# A nanobody against ThiS

The target is the thiamine biosynthesis protein ThiS from Flavobacteriaceae.

Target sequence: MITVKVNDTSKTFSKETTIDRMIETLQIQSNGIAIAINNSIIKKSDWESHTLSENDNVLIIRSTQGG

Starting nanobody, numbered sequentially along the chain: QVQLVESGGGLVQPGGSLRLSCAASGSIGIFLMAGWYRQAPGEQRESVASMISSGKTNYADSVKGRFTISRDNAKNTVALQMNSLKPEDTAVYYCHALYYIDGDGEEYWGQGTQVTVSS

The predicted pose of the binder on its target:
Amino acid sequence: MITVKVNDTSKTFSKETTIDRMIETLQIQSNGIAIAINNSIIKKSDWESHTLSENDNVLIIRSTQGG
Amino acid sequence: QVQLVESGGGLVQPGGSLRLSCAASGSIGIFLMAGWYRQAPGEQRESVASMISSGKTNYADSVKGRFTISRDNAKNTVALQMNSLKPEDTAVYYCHALYYIDGDGEEYWGQGTQVTVSS
């Protein structure tokens, strides 16, 4: 298990959890969001391969004016 | 493409003030986040201040109460008011911004502006 912060709230996930698995586990609607880890954007095309690390600071930012 | 252009750096005495500004131009999408980072020679780049689209701000402990991040009413401009400057604040300051463009987040950095606090 690893511990990360998601929007300032500590969450635990299994090792090797990818961003898309995190989104699914948290039941977040993925349309209109961007994800930054440790203040760097992770592109949606990388969500299925980018694994979370212990103590990552995950910021999920919703685009409220979607296109 | 989005382009970030910083201004307002320079040389200032301890206790002085500077105002940094970062103007975004180009094919700008929806604002997500902007912030300021700094890097002194031989040091890692560190976050100084940030603001997300909701208006929530975050500051490094070393600058709380002295620095204020804000968005300019002229739109697409983010400013950092730096008061009570110390020699420790000497660094290159970089504008950082995230925009939602064509269904995804995009990250941009400015070229940096030098701030030197010295007697």
């Amino acid at each position: 298990m690893i511990t990360v912060k998601v929007n300032d709230t500590s969450k635990t996930f299994s090792k090797e959890t990818t961003i898309d698995r995190m989104i699914e586990t948290l039941q977040i609607q993925s349309n209109g969001i961007a994800i930054a880890i440790n203040n760097s954007i992770i592109k949606k095309s990388d969500w299925e391969s980018h694994t979370l690390s212990e103590n990552d600071n995950v910021l999920i930012i919703r685009s409220t004016q979607g296109g | 493409q989005v382009q970030l252009v910083e201004s307002g750096g320079g040389l200032v005495q301890p206790g002085g003030s500077l105002r940094l500004s970062c103007a975004a131009s180009g094919s700008i999408g929806i604002f997500l986040m902007a912030g300021w980072y700094r890097q002194a020679p031989g040091e890692q780049r560190e976050s100084v201040a940030s603001m997300i689209s909701s208006g929530k701000t975050n500051y490094a402990d070393s600058v709380k109460g002295r620095f204020t991040i804000s968005r300019d009413n002229a739109k697409n401009t983010v400013a950092l008011q730096m008061n009570s400057l110390k020699p420790e604040d000497t660094a290159v300051y970089y504008c950082h911004a995230l925009y939602y463009i064509d269904g995804d987040g995009e990250e941009y950095w400015g070229q940096g502006t030098q701030v030197t606090v010295s007697s």

All structures and changes in binding described here come from a model's predictions, and none is measured at the bench.

## CDR1 and CDR3 along the target's surface

Round 1 makes I30Y and L32V in the nanobody's CDR1, and the pair ranks far lower than the starting design, our first reference. Originally I30 rests against the target's S63 and Q65, and L32 against its I61 and S63. One side chain grows and the other shortens, and the model can no longer place the binder reliably. Either could be responsible.

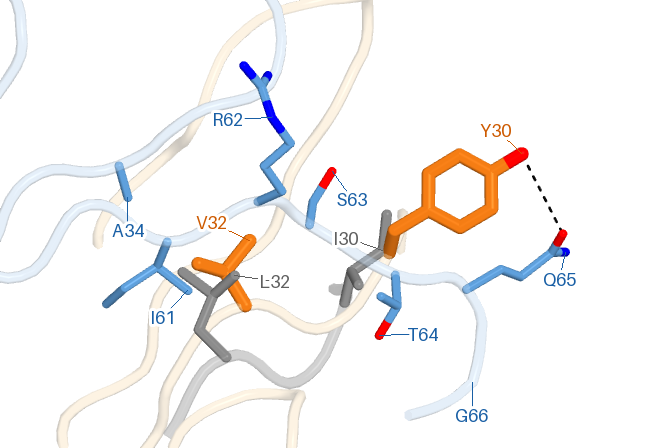
I30Y and L32V near target I61, S63 and Q65, with old side chains in gray, new ones in orange and target residues in blue. Each close-up shows one of several predicted models, with close polar atoms joined by dashes; the text counts only contacts that most of the models share.

Round 2, D104E with E106L in CDR3, is computed to be strongly unfavorable. D104 lies against the target's K43 and K44 and hydrogen-bonds to the K44 backbone, while E106 forms a salt bridge with K43. The variant has no trustworthy pose. Lengthening one acid and removing the other plausibly spoils the match to these lysines.

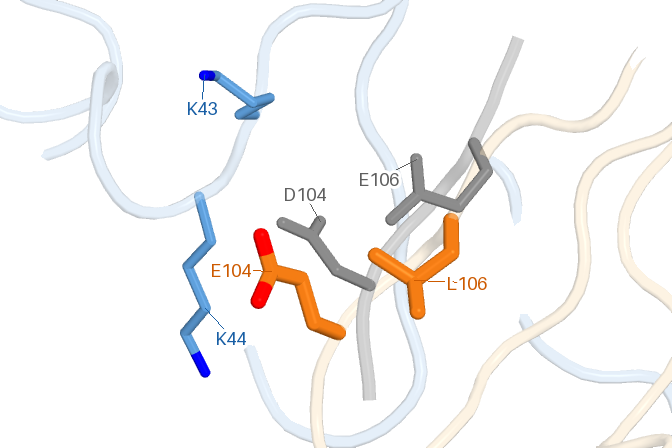
D104E and E106L beside target K43 and K44.

With Y100R and E107D, also in CDR3, round 3 is much less likely to bind, by the model. Y100 covers the target's G32, I33 and S63 and hydrogen-bonds to K44 and the G32 backbone. E107 leans on target I41 and bonds to its backbone. Arginine would bring positive charge near K44 and aspartate would shorten the reach to I41, but the placement is too uncertain to check either idea.

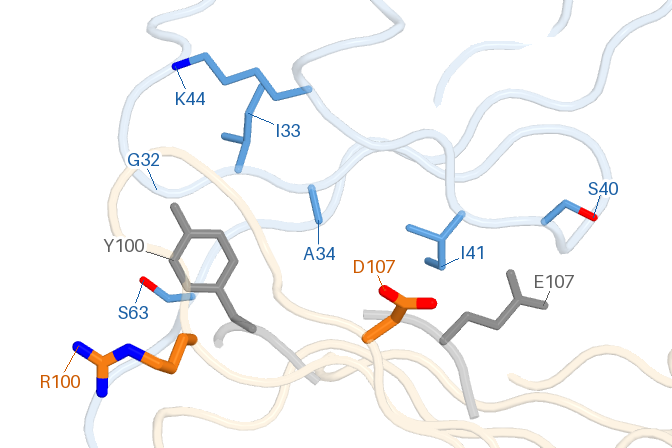
Y100R and E107D with target G32, I33, I41, K44 and S63.

## The flanks near target I41 and Q65

Round 4 tries E107Q alone and ranks about level with the reference, which stays. Glutamine keeps the contact with target I41 but loses the hydrogen bond to its backbone, while the binder's D104 gains a salt bridge with target K43. The charge at position 107 seems dispensable in this background.

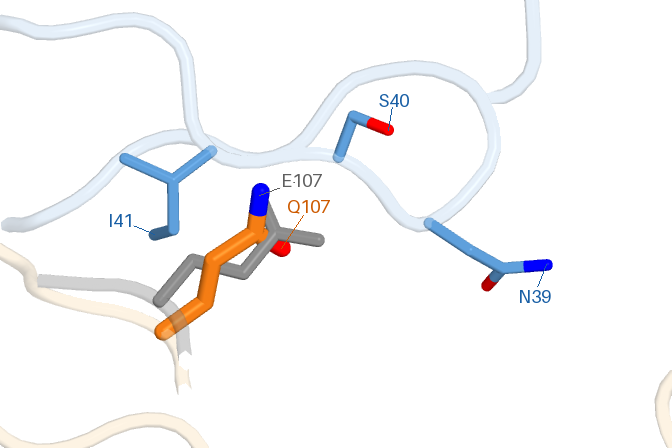
E107Q next to target N39, S40 and I41.

I30R, in round 5, is computed to be essentially neutral and is not kept. Arginine stays on target S63 and trades Q65 for T64. Elsewhere, binder L32 reaches target A34, binder S53 bonds to the target's R62 backbone, and the D104 salt bridge appears again. These added contacts bring no clear predicted gain.

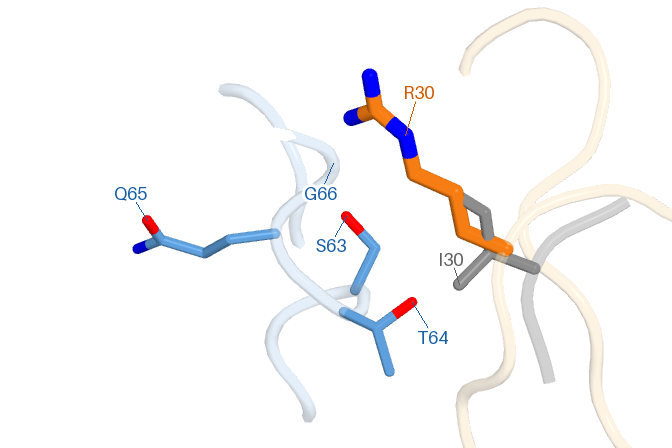
I30R beside target S63, T64 and Q65.

Round 6 places S53N in CDR2, and the calculation favors it. Serine only grazes the target's I61 and R62, whereas asparagine hydrogen-bonds to the R62 backbone and to Q65, and also lies against Q65. The longer amide, both a donor and an acceptor, probably reaches partners that serine cannot hold. This design becomes the reference.

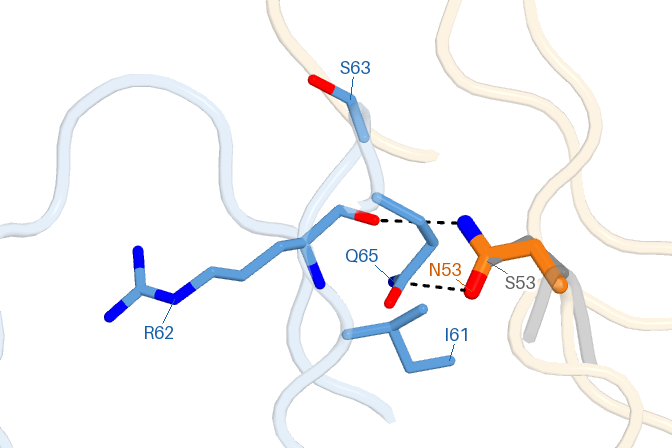
S53N among target I61, R62, S63 and Q65.

In round 7, E107L ranks far lower, and the model loses its grip on the pose. Leucine might seem a good neighbor for target I41, but its side chain cannot hydrogen-bond as glutamate does. Since glutamine is tolerated, I infer that this site prefers a polar tip, charged or not.

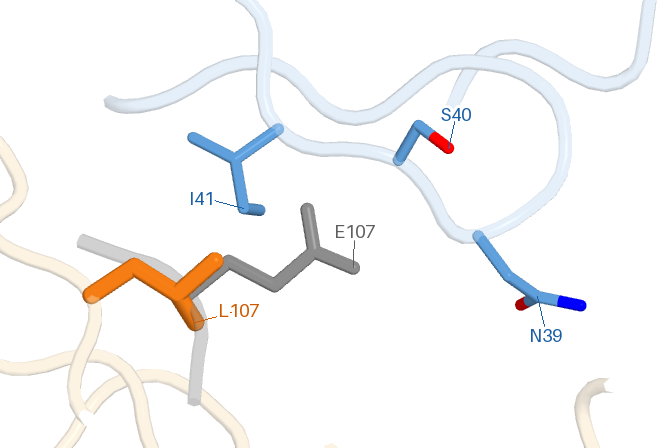
E107L near target N39, S40 and I41.

## CDR3 at target G32 and K44

The calculation strongly disfavors round 8, Y100D with G105I. Aspartate contacts and hydrogen-bonds to target S63, but gives up the tyrosine's hold on G32, I33 and K44. Binder G105 had only skimmed target A34, I41 and K43, and isoleucine now presses against I33 and A34.

The binder shifts, with I52 meeting target L59 and I61, and I30 moving from target S63 to Q65. N53 no longer lies against Q65, and binder G103 loses its backbone hydrogen bond to K44. The new hydrophobic contacts apparently do not repay the disruption.

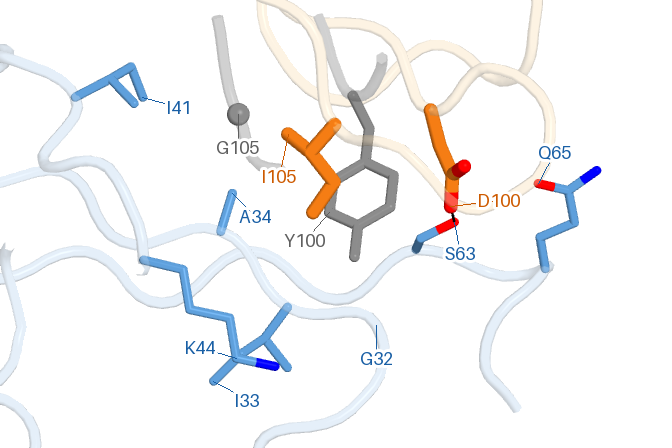
Y100D and G105I with target G32, I33, A34, K44 and S63.

Round 9 combines N53M and Y100I and is computed to be very unfavorable, with no dependable placement. Neither new side chain can replace the old hydrogen bonds, from N53 to target R62 and Q65 or from Y100 to target K44. Their separate costs are unknown.

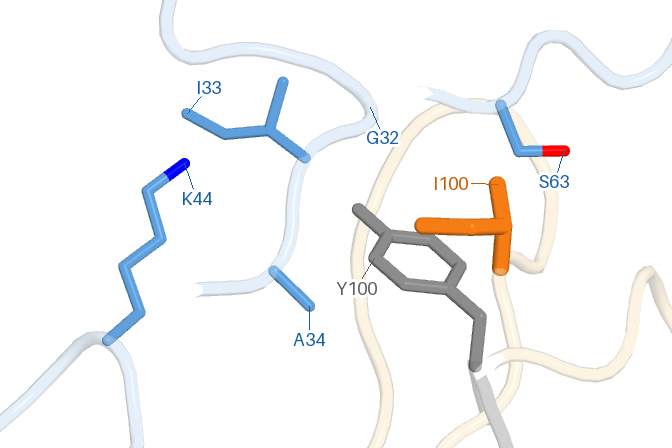
Y100I near target G32, I33, K44 and S63.

Y100E and G105A make the round 10 design far less likely to bind, by the model. Glutamate could in principle pair with target K44, but it lacks the ring that covers G32, I33 and S63. Alanine adds a methyl close to target A34 and I41. The pose is too uncertain to apportion the loss.

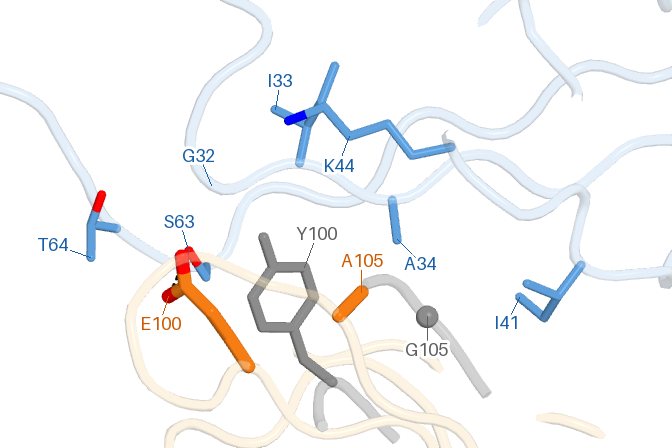
Y100E and G105A with target G32, A34, I41, K44 and S63.

## CDR1 and CDR2 around target I61

Round 11 pairs I30R with I52L and ranks higher. Arginine keeps the contact with target S63 and adds T64. In CDR2, I52 had no consistent partner, while leucine reaches target I61, perhaps because it branches farther from the backbone. I30R was neutral before S53N arrived, but I52L is never tested alone, so the credit belongs to the pair. Both enter the reference.

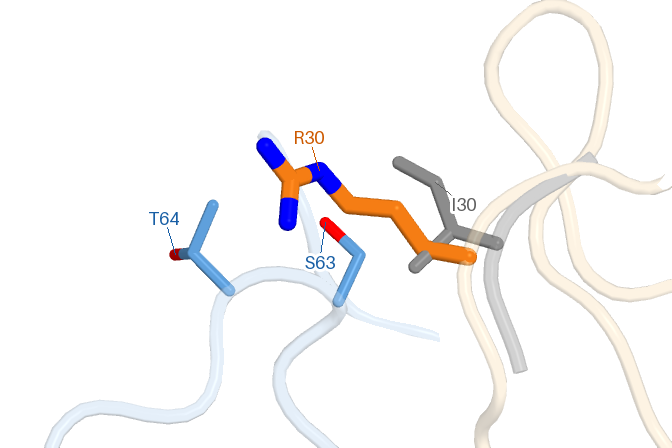
I30R beside target S63 and T64.

Round 12, L32E with G55Q, is heavily disfavored by the calculation and yields no reliable complex. L32 sits against target I61 and S63, while G55 in CDR2 has no regular contact. Putting a carboxylate against isoleucine is a likely cost, although replacing glycine could also strain CDR2.

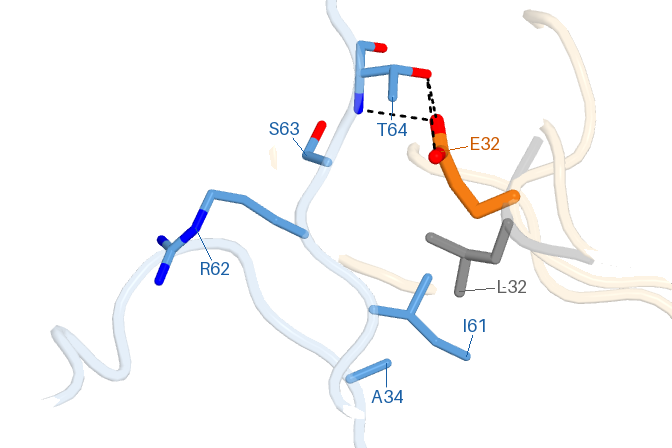
L32E near target A34, I61 and S63.

## CDR3 around target S40 and I41

E107Q returns in round 13 and ranks lower than the current reference. Here glutamate touches target S40 as well as I41 and bonds to the I41 backbone. Glutamine retains only the side-on contact with I41. The substitution that was neutral in round 4 seems to have more to lose in this background.

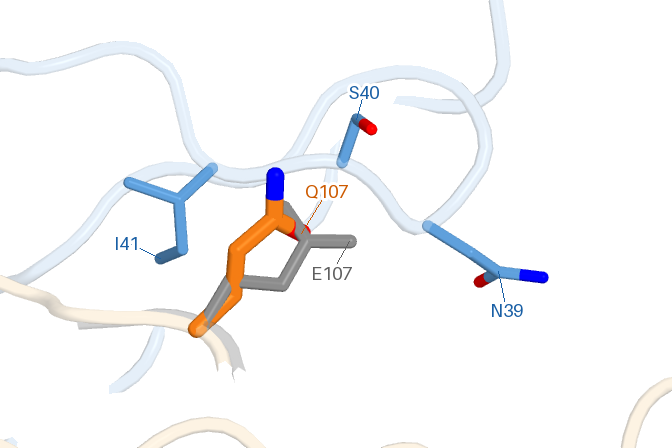
E107Q with target N39, S40 and I41.

Round 14 makes E107Q together with L98A, and the result is computed to be favorable. Alanine still touches target I41, as leucine did. Q107 now keeps glutamate's contacts with target S40 and I41, including the backbone hydrogen bond, and adds a hydrogen bond to S40. Binder L32 also gains target A34. In exchange, framework Y37 loses its bond to target N39, L52 leaves target I61, and the G105 backbone releases target K43.

Only L98A separates this design from round 13, so it is what turns the result around when Q107 is present. Perhaps the smaller side chain lets CDR3 settle differently around I41. Both substitutions are carried into the reference.

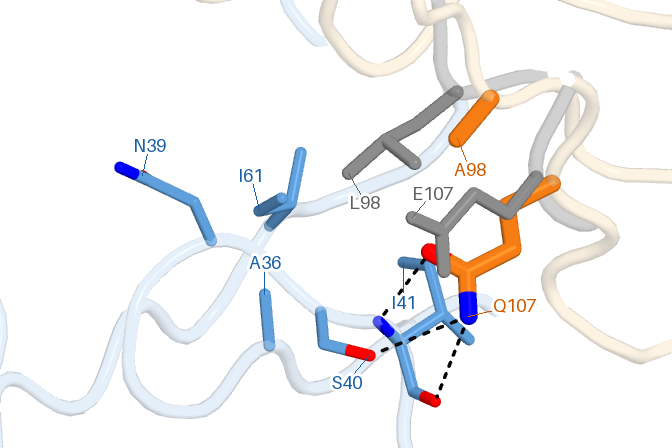
L98A and E107Q around target N39, S40 and I41.

G105V alone, in round 15, ranks far lower. Valine makes a firmer contact with target I41 than glycine did, but binder Y100 and G103 both lose their hydrogen bonds to target K44, and binder M33 leaves target N39. Glycine probably allows a close approach or a backbone shape that a larger residue prevents.

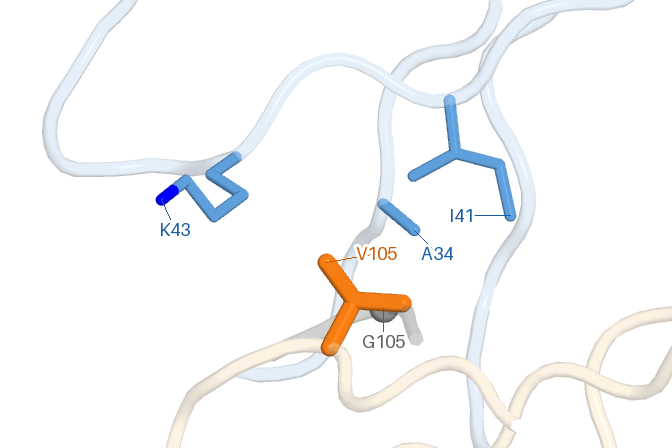
G105V beside target A34, I41 and K43.

## The CDR loops between target I41 and S63

Round 16 introduces A98V and Y100N, which the calculation strongly disfavors. Valine restores some bulk beside target I41, and asparagine offers hydrogen bonding without the tyrosine's length or broad face over target G32, I33 and S63. With no credible pose, the two effects cannot be separated.

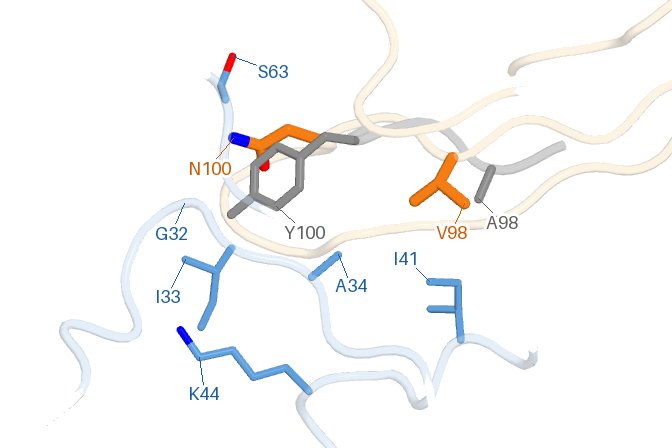
A98V and Y100N with target G32, I33, I41, K44 and S63.

Round 17 tests Y100T by itself, and the design is much less likely to bind, by the model. Threonine touches only target S63, abandoning G32, I33 and K44. CDR1 loosens too, with R30 leaving target S63 and L32 leaving target I61. A hydroxyl alone is evidently insufficient. The ring seems to supply both surface and reach, which fits every other replacement tried here.

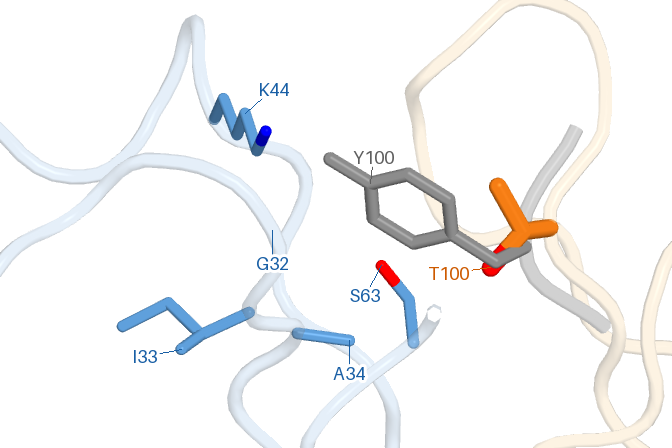
Y100T near target G32, I33, K44 and S63.

R30G with G105T, in round 18, is computed to be highly unfavorable. Glycine gives up arginine's contact with target S63, and threonine meets target I41. Binder Y37 bonds to the target's N39 backbone and L52 regains target I61, but L32 loses target A34, and Y100 and G103 again let go of K44. The echo of G105V suggests that position 105 contributes, though R30G may too.

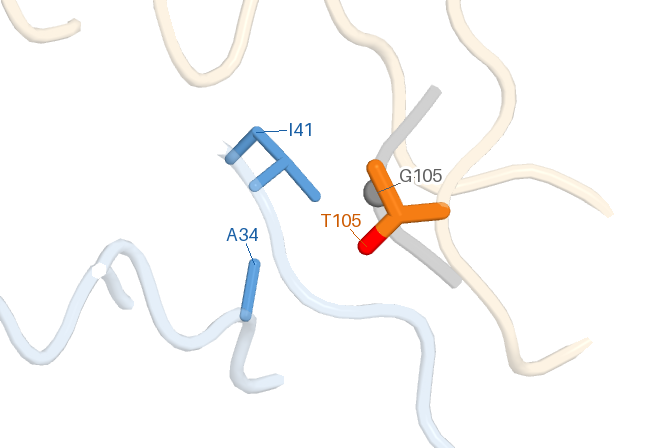
G105T beside target A34 and I41.

Round 19 makes L32Y and G55I and ranks far lower, with the binder's position unresolved. L32 fits against target A34, I61 and S63, where tyrosine may be too large. G55 has no lasting target contact, so any cost there might come through loop shape. The reference is unchanged.

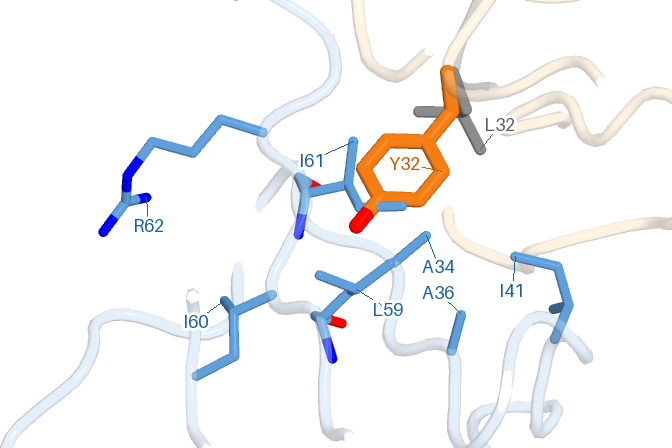
L32Y, laid onto the earlier design's pose, near target A34, I41, L59 and I61.

## What ThiS wants from a binder

The best design is that of round 14, carrying I30R, I52L, S53N, L98A and E107Q. It ranks far higher than the start, and the model is confident of its interface.

Final sequence: QVQLVESGGGLVQPGGSLRLSCAASGSIGRFLMAGWYRQAPGEQRESVASMLNSGKTNYADSVKGRFTISRDNAKNTVALQMNSLKPEDTAVYYCHAAYYIDGDGEQYWGQGTQVTVSS

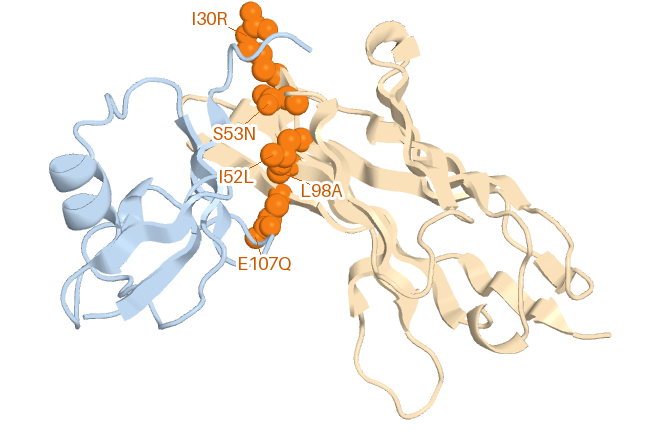
The final complex, with the target in pale blue, the binder in pale orange and side chains that differ from the start as orange spheres.

The predictions favor a CDR3 with tyrosine at 100, spanning target G32, I33 and S63 and bonding to K44. They favor glycine at 105, since every bulkier variant with a usable pose loses the bond from binder G103 to K44. Acidic D104 and E106 complement target K43, although they are only tested together. Around target S40 and I41, the preferred combination is a small A98 with a polar Q107.

On the target's strand surface, the model prefers moderate hydrophobic side chains: L32 against A34, I61 and S63, M33 against N39 and I61, and L52 against L59. At the edges, the amide of N53 engages target R62 and Q65, R30 rests on target S63, and K56 pairs with target D8. M33 and K56 are never varied.

The calculations argue against replacing Y100, adding bulk at 105 or putting leucine at 107. They also caution against changing L32, though that evidence comes only from paired substitutions. Extra hydrophobic contact is not favored when it comes at the expense of the hydrogen bonds to target K44.